# Side-chain replacements in a nanobody designed against a Zavarzinia GFA family protein

Target sequence: MSDAPARPVTAADPLTGSCLCGAVRYRITAAPNSVSHCHCTLCRKAAGAGFVTWATVPRAAFALEGRVTEYAWSPRSRRQFCARCGSQLTFRFVELAEEIDFTCATLDDPSRISPEYHTWVSKQLPWIVLGEDNIPHYAEWGVDSVPEGA

Starting nanobody: QVQLQESGGGLVQPGGSLRLSCAASGDFLKMKSVGWYRQAPGHQRELVAVKMGPVRISYTESVKGRFTISRDNARKMVYLQMNSLKPEDTAVYYCNADLDPFGTSDSDDDRYWGQGTQVTVSS

A model of the two together, with the target as the first chain:
Amino acid sequence: MSDAPARPVTAADPLTGSCLCGAVRYRITAAPNSVSHCHCTLCRKAAGAGFVTWATVPRAAFALEGRVTEYAWSPRSRRQFCARCGSQLTFRFVELAEEIDFTCATLDDPSRISPEYHTWVSKQLPWIVLGEDNIPHYAEWGVDSVPEGA
Amino acid sequence: QVQLQESGGGLVQPGGSLRLSCAASGDFLKMKSVGWYRQAPGHQRELVAVKMGPVRISYTESVKGRFTISRDNARKMVYLQMNSLKPEDTAVYYCNADLDPFGTSDSDDDRYWGQGTQVTVSS
């Protein structure tokens, strides 16, 4: 497949994506700060999936149109999904007001981004078998030096 | 349980630099994030910088490019290098460590704070 570098993300050539039904659309006008696969239990249950791939971008570079419903598992975080079809779209930390995460699987052209690490592989489902992808696998928030269950 | 103790604050002229240190004891290596907050008189405590694991570092906009957070697990230290200081940076700076920054709603058992160190930037 192509080994060419992905096209730069700019206001003139943004990333775009949508929910399943198309009622919610978004665009991203700056390169993501971070792209990762999260295996944590909350992400798995929120999306009904084995893991979720997130990209983090500046809030100012993220624009979304359409109706979303917002869910707060805790006072410190917010998840948005399409009000019509339920597609998970965004995650944000309340204290990090200038950043937002979006689901990479909902991009129109997901090939424009590449994941950089796995997080929460300590919660990876036993029937999810990962091949070698040559990126770091972190047990939790990327701190593998902390013993599990300690 | 972790205990945090800040040092390195003081009086500095505009444009100067300071390095804040935060010495940790106890279960520091279990902490999933470390950070610095500040509080000026008459203002709410605000986030300055946070480091979540080895890759995710976030800064409040007013300090980007001037401040750098780092974590040294071997020495059980958190640092804040503050360059190009402005009078608006005057505040008490607090070190923070957080056991579960994103999974627990209001558990104070998961957040730990130092006593604070004063930074004053004046001409």
């Amino acid at each position: 497949m192509s080994d060419a570098p992905a096209r730069p993300v700019t206001a003139a050539d943004p990333l775009t994506g949508s929910c399943l039904c198309g009622a919610v659309r978004y665009r991203i006008t700056a390169a993501p700060n971070s792209v990762s696969h999260c295996h944590c239990t909350l992400c798995r249950k929120a999306a009904g999936a084995g893991f979720v791939t997130w990209a983090t971008v500046p809030r100012a570079a993220f624009a979304l149109e359409g109706r979303v419903t917002e869910y707060a598992w805790s006072p410190r975080s917010r998840r948005q999904f399409c009000a019509r079809c339920g597609s998970q779209l965004t995650f944000r930390f309340v204290e990090l007001a200038e950043e937002i995460d979006f689901t990479c699987a909902t991009l129109d052209d997901p090939s424009r981004i590449s994941p950089e690490y796995h997080t929460w592989v300590s919660k990876q489902l036993p029937w999810i078998v990962l091949g070698e992808d040559n990126i770091p696998h972190y047990a939790e928030w990327g701190v593998d030096s902390v013993p599990e269950g300690a | 349980q972790v205990q945090l103790q800040e040092s390195g604050g003081g009086l500095v002229q505009p444009g100067g630099s300071l390095r804040l240190s935060c010495a940790a004891s106890g279960d520091f290596l279990k902490m999933k994030s470390v950070g610095w907050y500040r509080q000026a008189p008459g203002h709410q405590r605000e986030l300055v910088a946070v480091k979540m694991g080895p890759v995710r570092i976030s800064y409040t906009e007013s300090v980007k490019g001037r401040f750098t957070i780092s974590r040294d697990n071997a020495r059980k230290m958190v640092y804040l290098q503050m360059n190009s200081l402005k009078p608006e940076d005057t505040a008490v700076y607090y070190c923070n460590a957080d056991l579960d920054p994103f999974g627990t709603s209001d558990s104070d058992d998961d957040r730990y704070w130092g006593q604070g160190t004063q930074v004053t930037v004046s001409s």

The site on this GFA family protein combined hydrophobic residues (Phe93, Leu96, Tyr117, Trp120, Trp141), many acidic ones (including Glu95, Glu99, Asp101 and Glu140) and a loop carrying Arg76. The nanobody met it with all three CDRs and some framework. Numbering is sequential along each chain, without an antibody scheme, and every replacement was in the binder. All structures and binding outcomes here were computed, not measured.

## Mutant 1: position 101

Glutamate went in place of Pro101, a CDR3 residue that rested against target Trp141. Expected affinity was essentially unchanged, so the starting design stayed. Glu101 kept that contact and hydrogen-bonded to target Trp120, but binder Lys32 and Phe102 left Trp141, perhaps cancelling the gain.

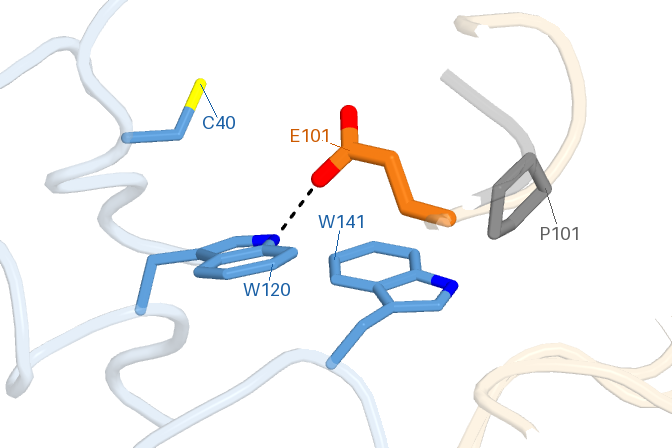
Glutamate in place of Pro101 near target Trp120 and Trp141, with the old side chain gray (overlaid on the new pose), the new one orange and target residues blue. The close-ups each come from a single predicted structure, whose polar contacts are dashed; the description keeps to bonds found in a majority of the models.

## Mutant 2: positions 56 and 104

This mutant had asparagine in place of Arg56 and histidine in place of Thr104. Arg56, in CDR2, lay against target Phe93 and formed salt bridges with Glu99 and Asp101, while Thr104, in CDR3, had no lasting contact. The pair was expected to reduce affinity greatly. No reliable binding arrangement emerged. Losing the salt bridges was a plausible cause, though His104 may have contributed.

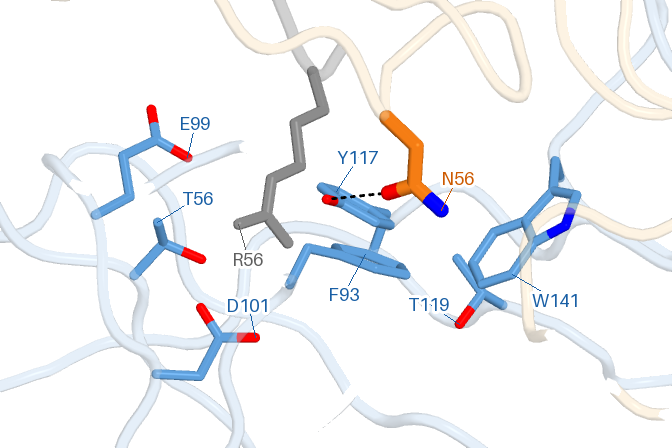
Asparagine in place of Arg56, with target Phe93, Glu99 and Asp101.

## Mutant 3: positions 56 and 101

Histidine in place of the salt-bridging Arg56 came with arginine in place of Pro101, the neighbor of target Trp141. A reduction in affinity was expected. His56 only grazed target Thr56 and Tyr117. Arg101 reached target Phe93 and paired with Glu95, but sat near the like charge of Arg76, so either replacement could have hurt.

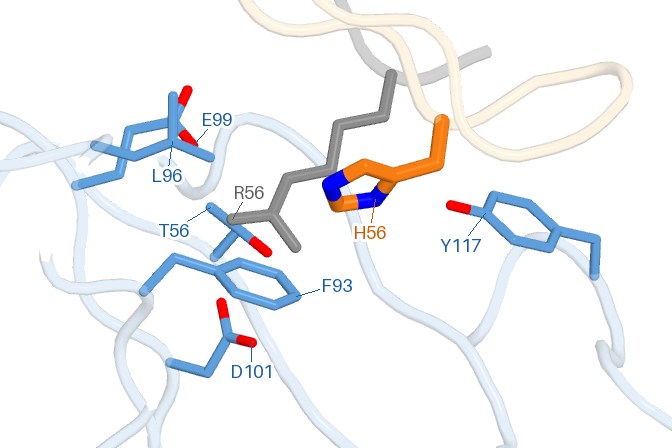
Histidine in place of Arg56, with target Thr56, Glu99, Asp101 and Tyr117.

## Mutant 4: positions 100 and 106

CDR3 received leucine in place of Asp100, which brushed target Arg76, and asparagine in place of Asp106, which had no consistent partner. Together they were expected to enhance affinity, making this the best design so far.

Leu100 made no stable contact, while Asn106 settled against target Pro75. The pose shifted: binder Pro101 gained target Trp120, Phe102 gained Glu95, and the Gly103 backbone bonded to Ser74, although some contacts with Phe93 and Trp141 disappeared. Shedding two negative charges may have suited this acidic site, but neither replacement was tested alone.

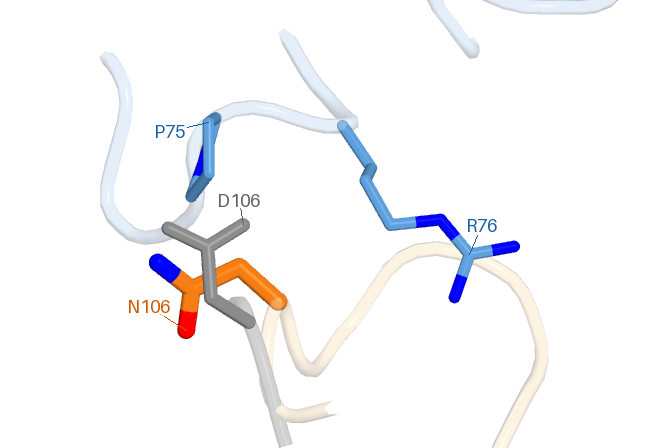
Asparagine in place of Asp106, beside target Pro75 and Arg76.

## Mutant 5: position 102

Tyrosine was put in place of Phe102, whose ring lay against target Phe93, Glu95 and Leu96. Affinity was expected to fall. Tyr102 hydrogen-bonded to Glu95 and touched Phe93 and Arg76, but left Leu96, and binder Asn106 lost target Pro75. Accommodating the hydroxyl may have displaced the ring.

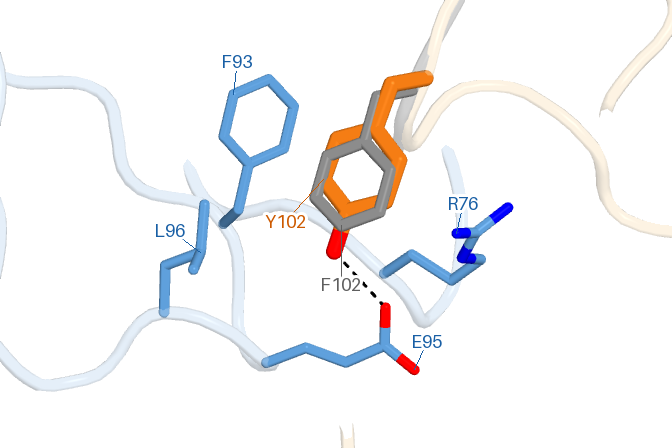
Tyrosine in place of Phe102, among target Arg76, Phe93, Glu95 and Leu96.

## Mutant 6: position 102

Next came isoleucine in place of Phe102, on the same target patch. This was expected to reduce affinity despite new contacts elsewhere. Ile102 touched target Phe93 and Arg76 but neither Glu95 nor Leu96, suggesting that a branched hydrophobe could not cover the surface as the flat ring had.

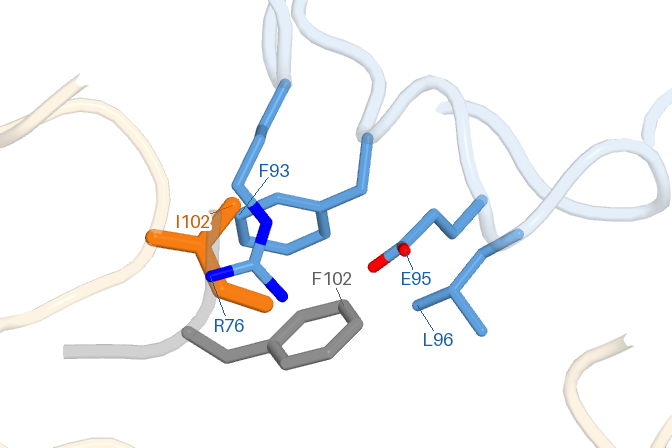
Isoleucine in place of Phe102, with target Arg76, Phe93, Glu95 and Leu96.

## Mutant 7: positions 105 and 111

Leucine went in place of both Ser105 and Arg111 in CDR3. Ser105 skimmed target Ser74 and Arg76, while Arg111 formed a salt bridge with target Glu95 and lay against Arg76 despite their like charges. The expected loss of affinity was large, and the complex could not be modelled with confidence. Removing the salt bridge probably contributed, though Leu105 may also have mattered.

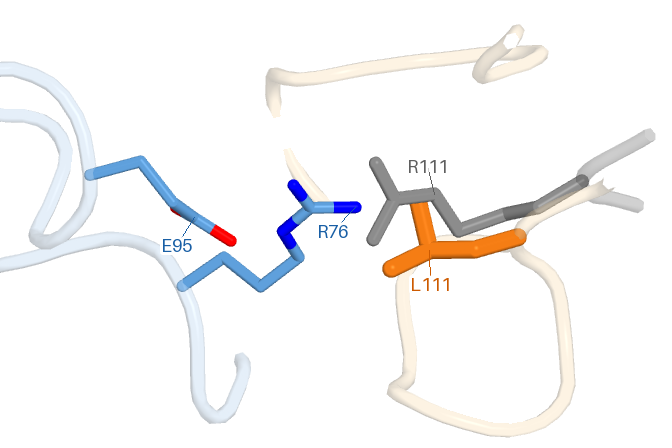
Leucine in place of Arg111, near target Arg76 and Glu95.

## Mutant 8: position 102

Glutamine in place of Phe102 put an amide where the ring had met target Phe93, Glu95 and Leu96. The replacement was expected to reduce affinity. Gln102 held no persistent contact, and binder Gly103 lost its bond to target Ser74. A flexible polar chain probably offered little to this largely nonpolar patch.

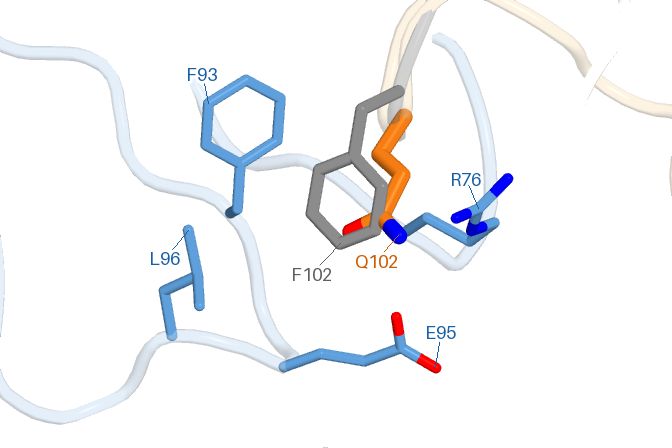
Glutamine in place of Phe102, with target Phe93, Glu95 and Leu96.

## Mutant 9: position 58

Here asparagine stood in place of Ser58, a CDR2 residue that touched target Leu96 and hydrogen-bonded to Glu99. Expected affinity dropped sharply. Asn58 kept both interactions, and only the contact of binder Asn106 with target Pro75 vanished, so the contacts did not explain a loss this large.

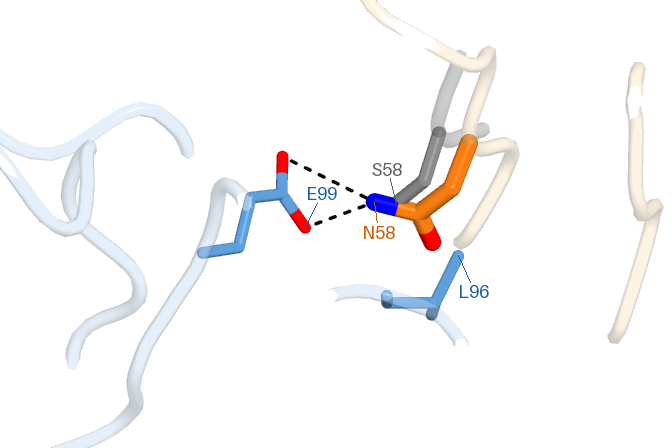
Asparagine in place of Ser58, beside target Leu96 and Glu99.

## Mutant 10: position 111

Tyrosine was tried in place of Arg111, the partner of target Glu95 and neighbor of Arg76. It was expected to lower affinity. Tyr111 lay against Arg76 and hydrogen-bonded to it, but the salt bridge was gone. That attraction apparently mattered more than relieving the repulsion between arginines.

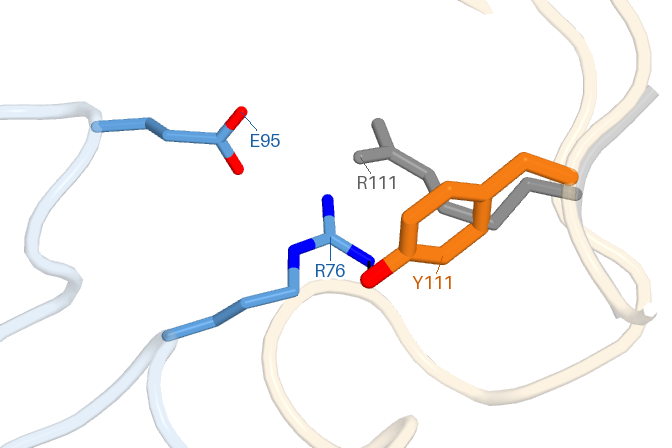
Tyrosine in place of Arg111, with target Arg76 and Glu95.

## Mutant 11: positions 102 and 111

Tryptophan in place of Phe102, on the target's Phe93 patch, was combined with tyrosine in place of Arg111, the partner of Glu95. A large reduction in affinity was expected. Tyr111 again bonded to target Arg76 without a salt bridge, and Trp102 kept all the phenylalanine's partners. Since Tyr111 alone cost less, the bulkier ring probably added to the loss.

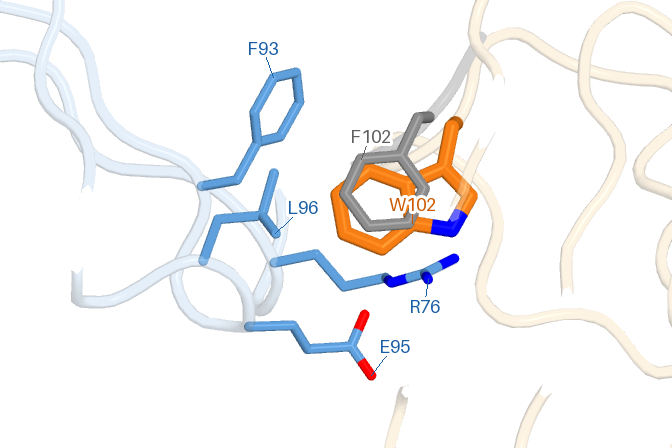
Tryptophan in place of Phe102, among target Phe93, Glu95 and Leu96.

## Mutant 12: position 56

This mutant carried tyrosine in place of Arg56, which now touched target Thr56 while bridging Glu99 and Asp101. The expectation was reduced affinity. Tyr56 contacted target Phe93 and Trp141, and binder Lys64 picked up Glu99, but these apparently could not make up for the arginine's salt bridges.

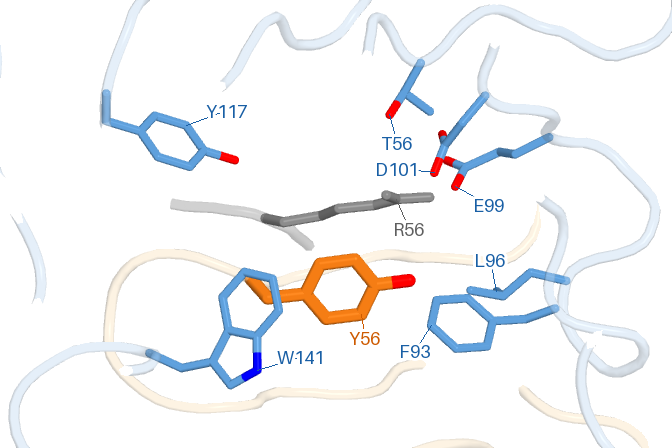
Tyrosine in place of Arg56, with target Phe93, Glu99, Asp101 and Trp141.

## Mutant 13: positions 56 and 103

Lysine went in place of the doubly bridging Arg56, and arginine in place of Gly103, whose backbone bonded to target Ser74. Affinity was expected to fall steeply. The pose moved, with Lys56 bonding to target Thr56 and Asp101 but missing Glu99, and Arg103 finding no regular partner. Lysine's narrower charged tip or the loss of glycine's flexibility could have been responsible.

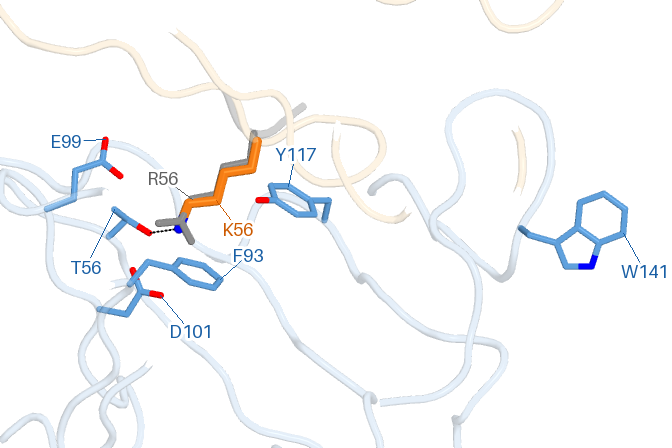
Lysine in place of Arg56, near target Thr56, Glu99 and Asp101.

## Mutant 14: positions 56 and 58

Leucine in place of Arg56 and tyrosine in place of Ser58 altered two partners of target Glu99. The combination was expected to reduce affinity. Leu56 met target Tyr117 and Trp141, while Tyr58 lay against Leu96 and Glu99 and bonded to the Ala97 backbone. The missing charge pairs and serine hydrogen bond probably outweighed this packing.

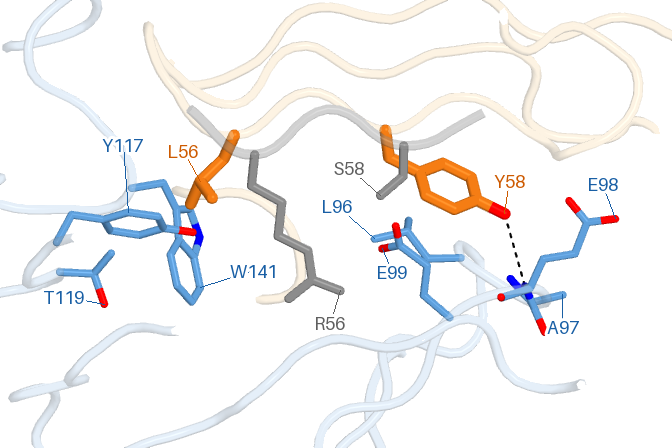
Leucine in place of Arg56 and tyrosine in place of Ser58, with target Leu96, Ala97, Glu99, Tyr117 and Trp141.

## Mutant 15: position 53

Asparagine was placed in CDR2 in place of Gly53, which had only glancing contact with target Trp141. Expected affinity hardly moved, and the replacement was not kept. Asn53 merely brushed target Tyr117 and Thr119, seemingly tolerated without adding much.

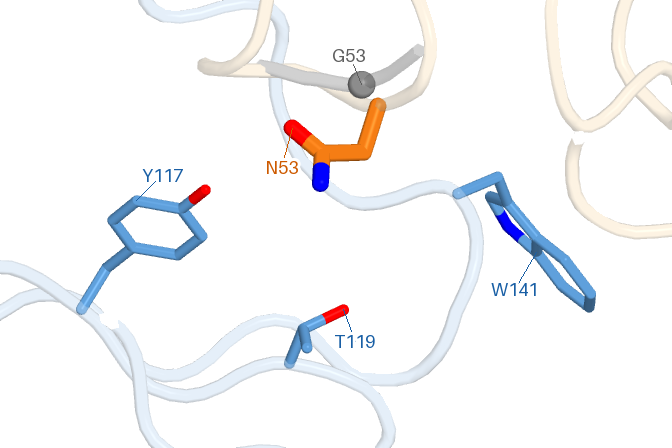
Asparagine in place of Gly53, near target Tyr117, Thr119 and Trp141.

## Mutant 16: position 105

Tryptophan went in place of Ser105, which lightly touched target Ser74 and Arg76. Lower affinity was expected. Trp105 lay along target Trp73, Ser74 and Pro75 and bonded to the Trp73 backbone. However, binder Asn106 lost Pro75 and Arg111 lost its packing against Arg76, suggesting that the large ring displaced its neighbors.

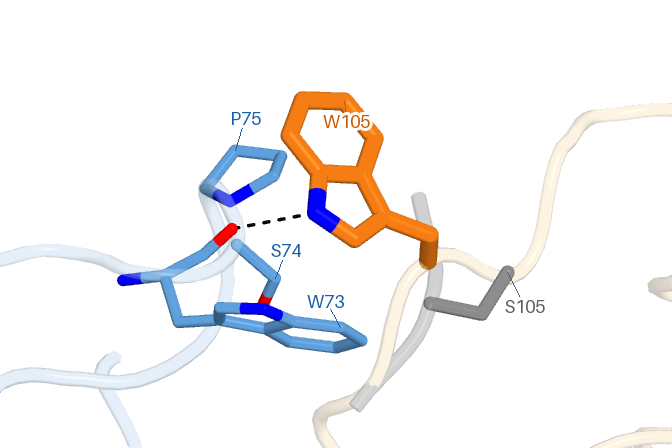
Tryptophan in place of Ser105, against target Trp73, Ser74 and Pro75.

## Mutant 17: position 54

CDR2 received lysine in place of Pro54, which rested on target Tyr138 and Trp141. This was expected to enhance affinity, and it was kept.

Lys54 made backbone-to-backbone hydrogen bonds with target Trp141 and Gly142 and touched Gly142 and Val143. Binder Val55 also paired with the Trp141 backbone, and framework Asn73 bonded to the backbone of target Asp144. Proline lacks an amide hydrogen and restricts the chain, so removing it probably enabled this pairing. The lysine itself formed no salt bridge.

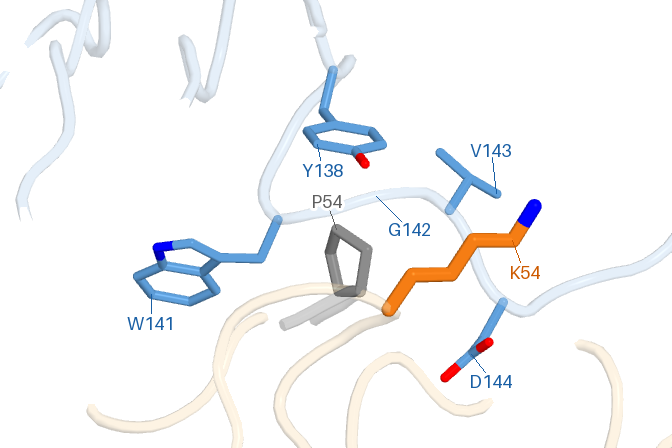
Lysine in place of Pro54, along target Trp141, Gly142, Val143 and Asp144.

## What the predictions favor

The best design overall was mutant 17, carrying Lys54, Leu100 and Asn106. It was expected to have higher affinity than the start, with moderate confidence in the modelled interface.

Final nanobody: QVQLQESGGGLVQPGGSLRLSCAASGDFLKMKSVGWYRQAPGHQRELVAVKMGKVRISYTESVKGRFTISRDNARKMVYLQMNSLKPEDTAVYYCNADLLPFGTSNSDDDRYWGQGTQVTVSS

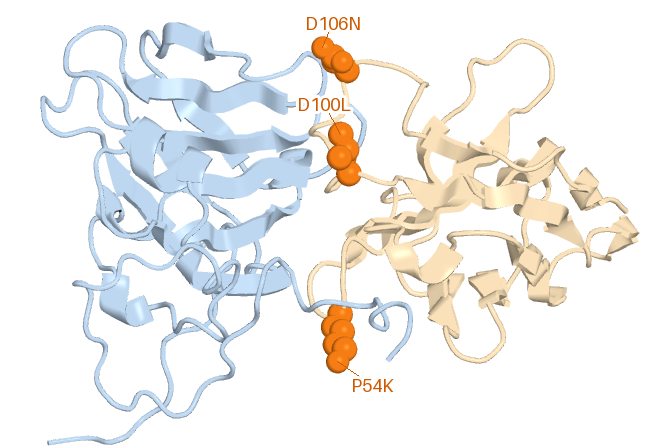
The whole final complex, with the target pale blue, the binder pale orange and the changed side chains as orange spheres.

The predictions favored arginine at binder position 56, bridging target Glu99 and Asp101, with a small serine at 58 bonding to Glu99. In CDR3, they favored phenylalanine at 102 against target Phe93 and arginine at 111 paired with Glu95. They also favored a CDR2 backbone free to pair with target Trp141 and Gly142, and the neutral combination of Leu100 and Asn106.

The changes to avoid were trading those salt bridges for packing, making position 102 polar, branched or larger, and putting asparagine at 58 or tryptophan at 105. New contacts often came at the expense of existing ones, and did not by themselves raise predicted affinity.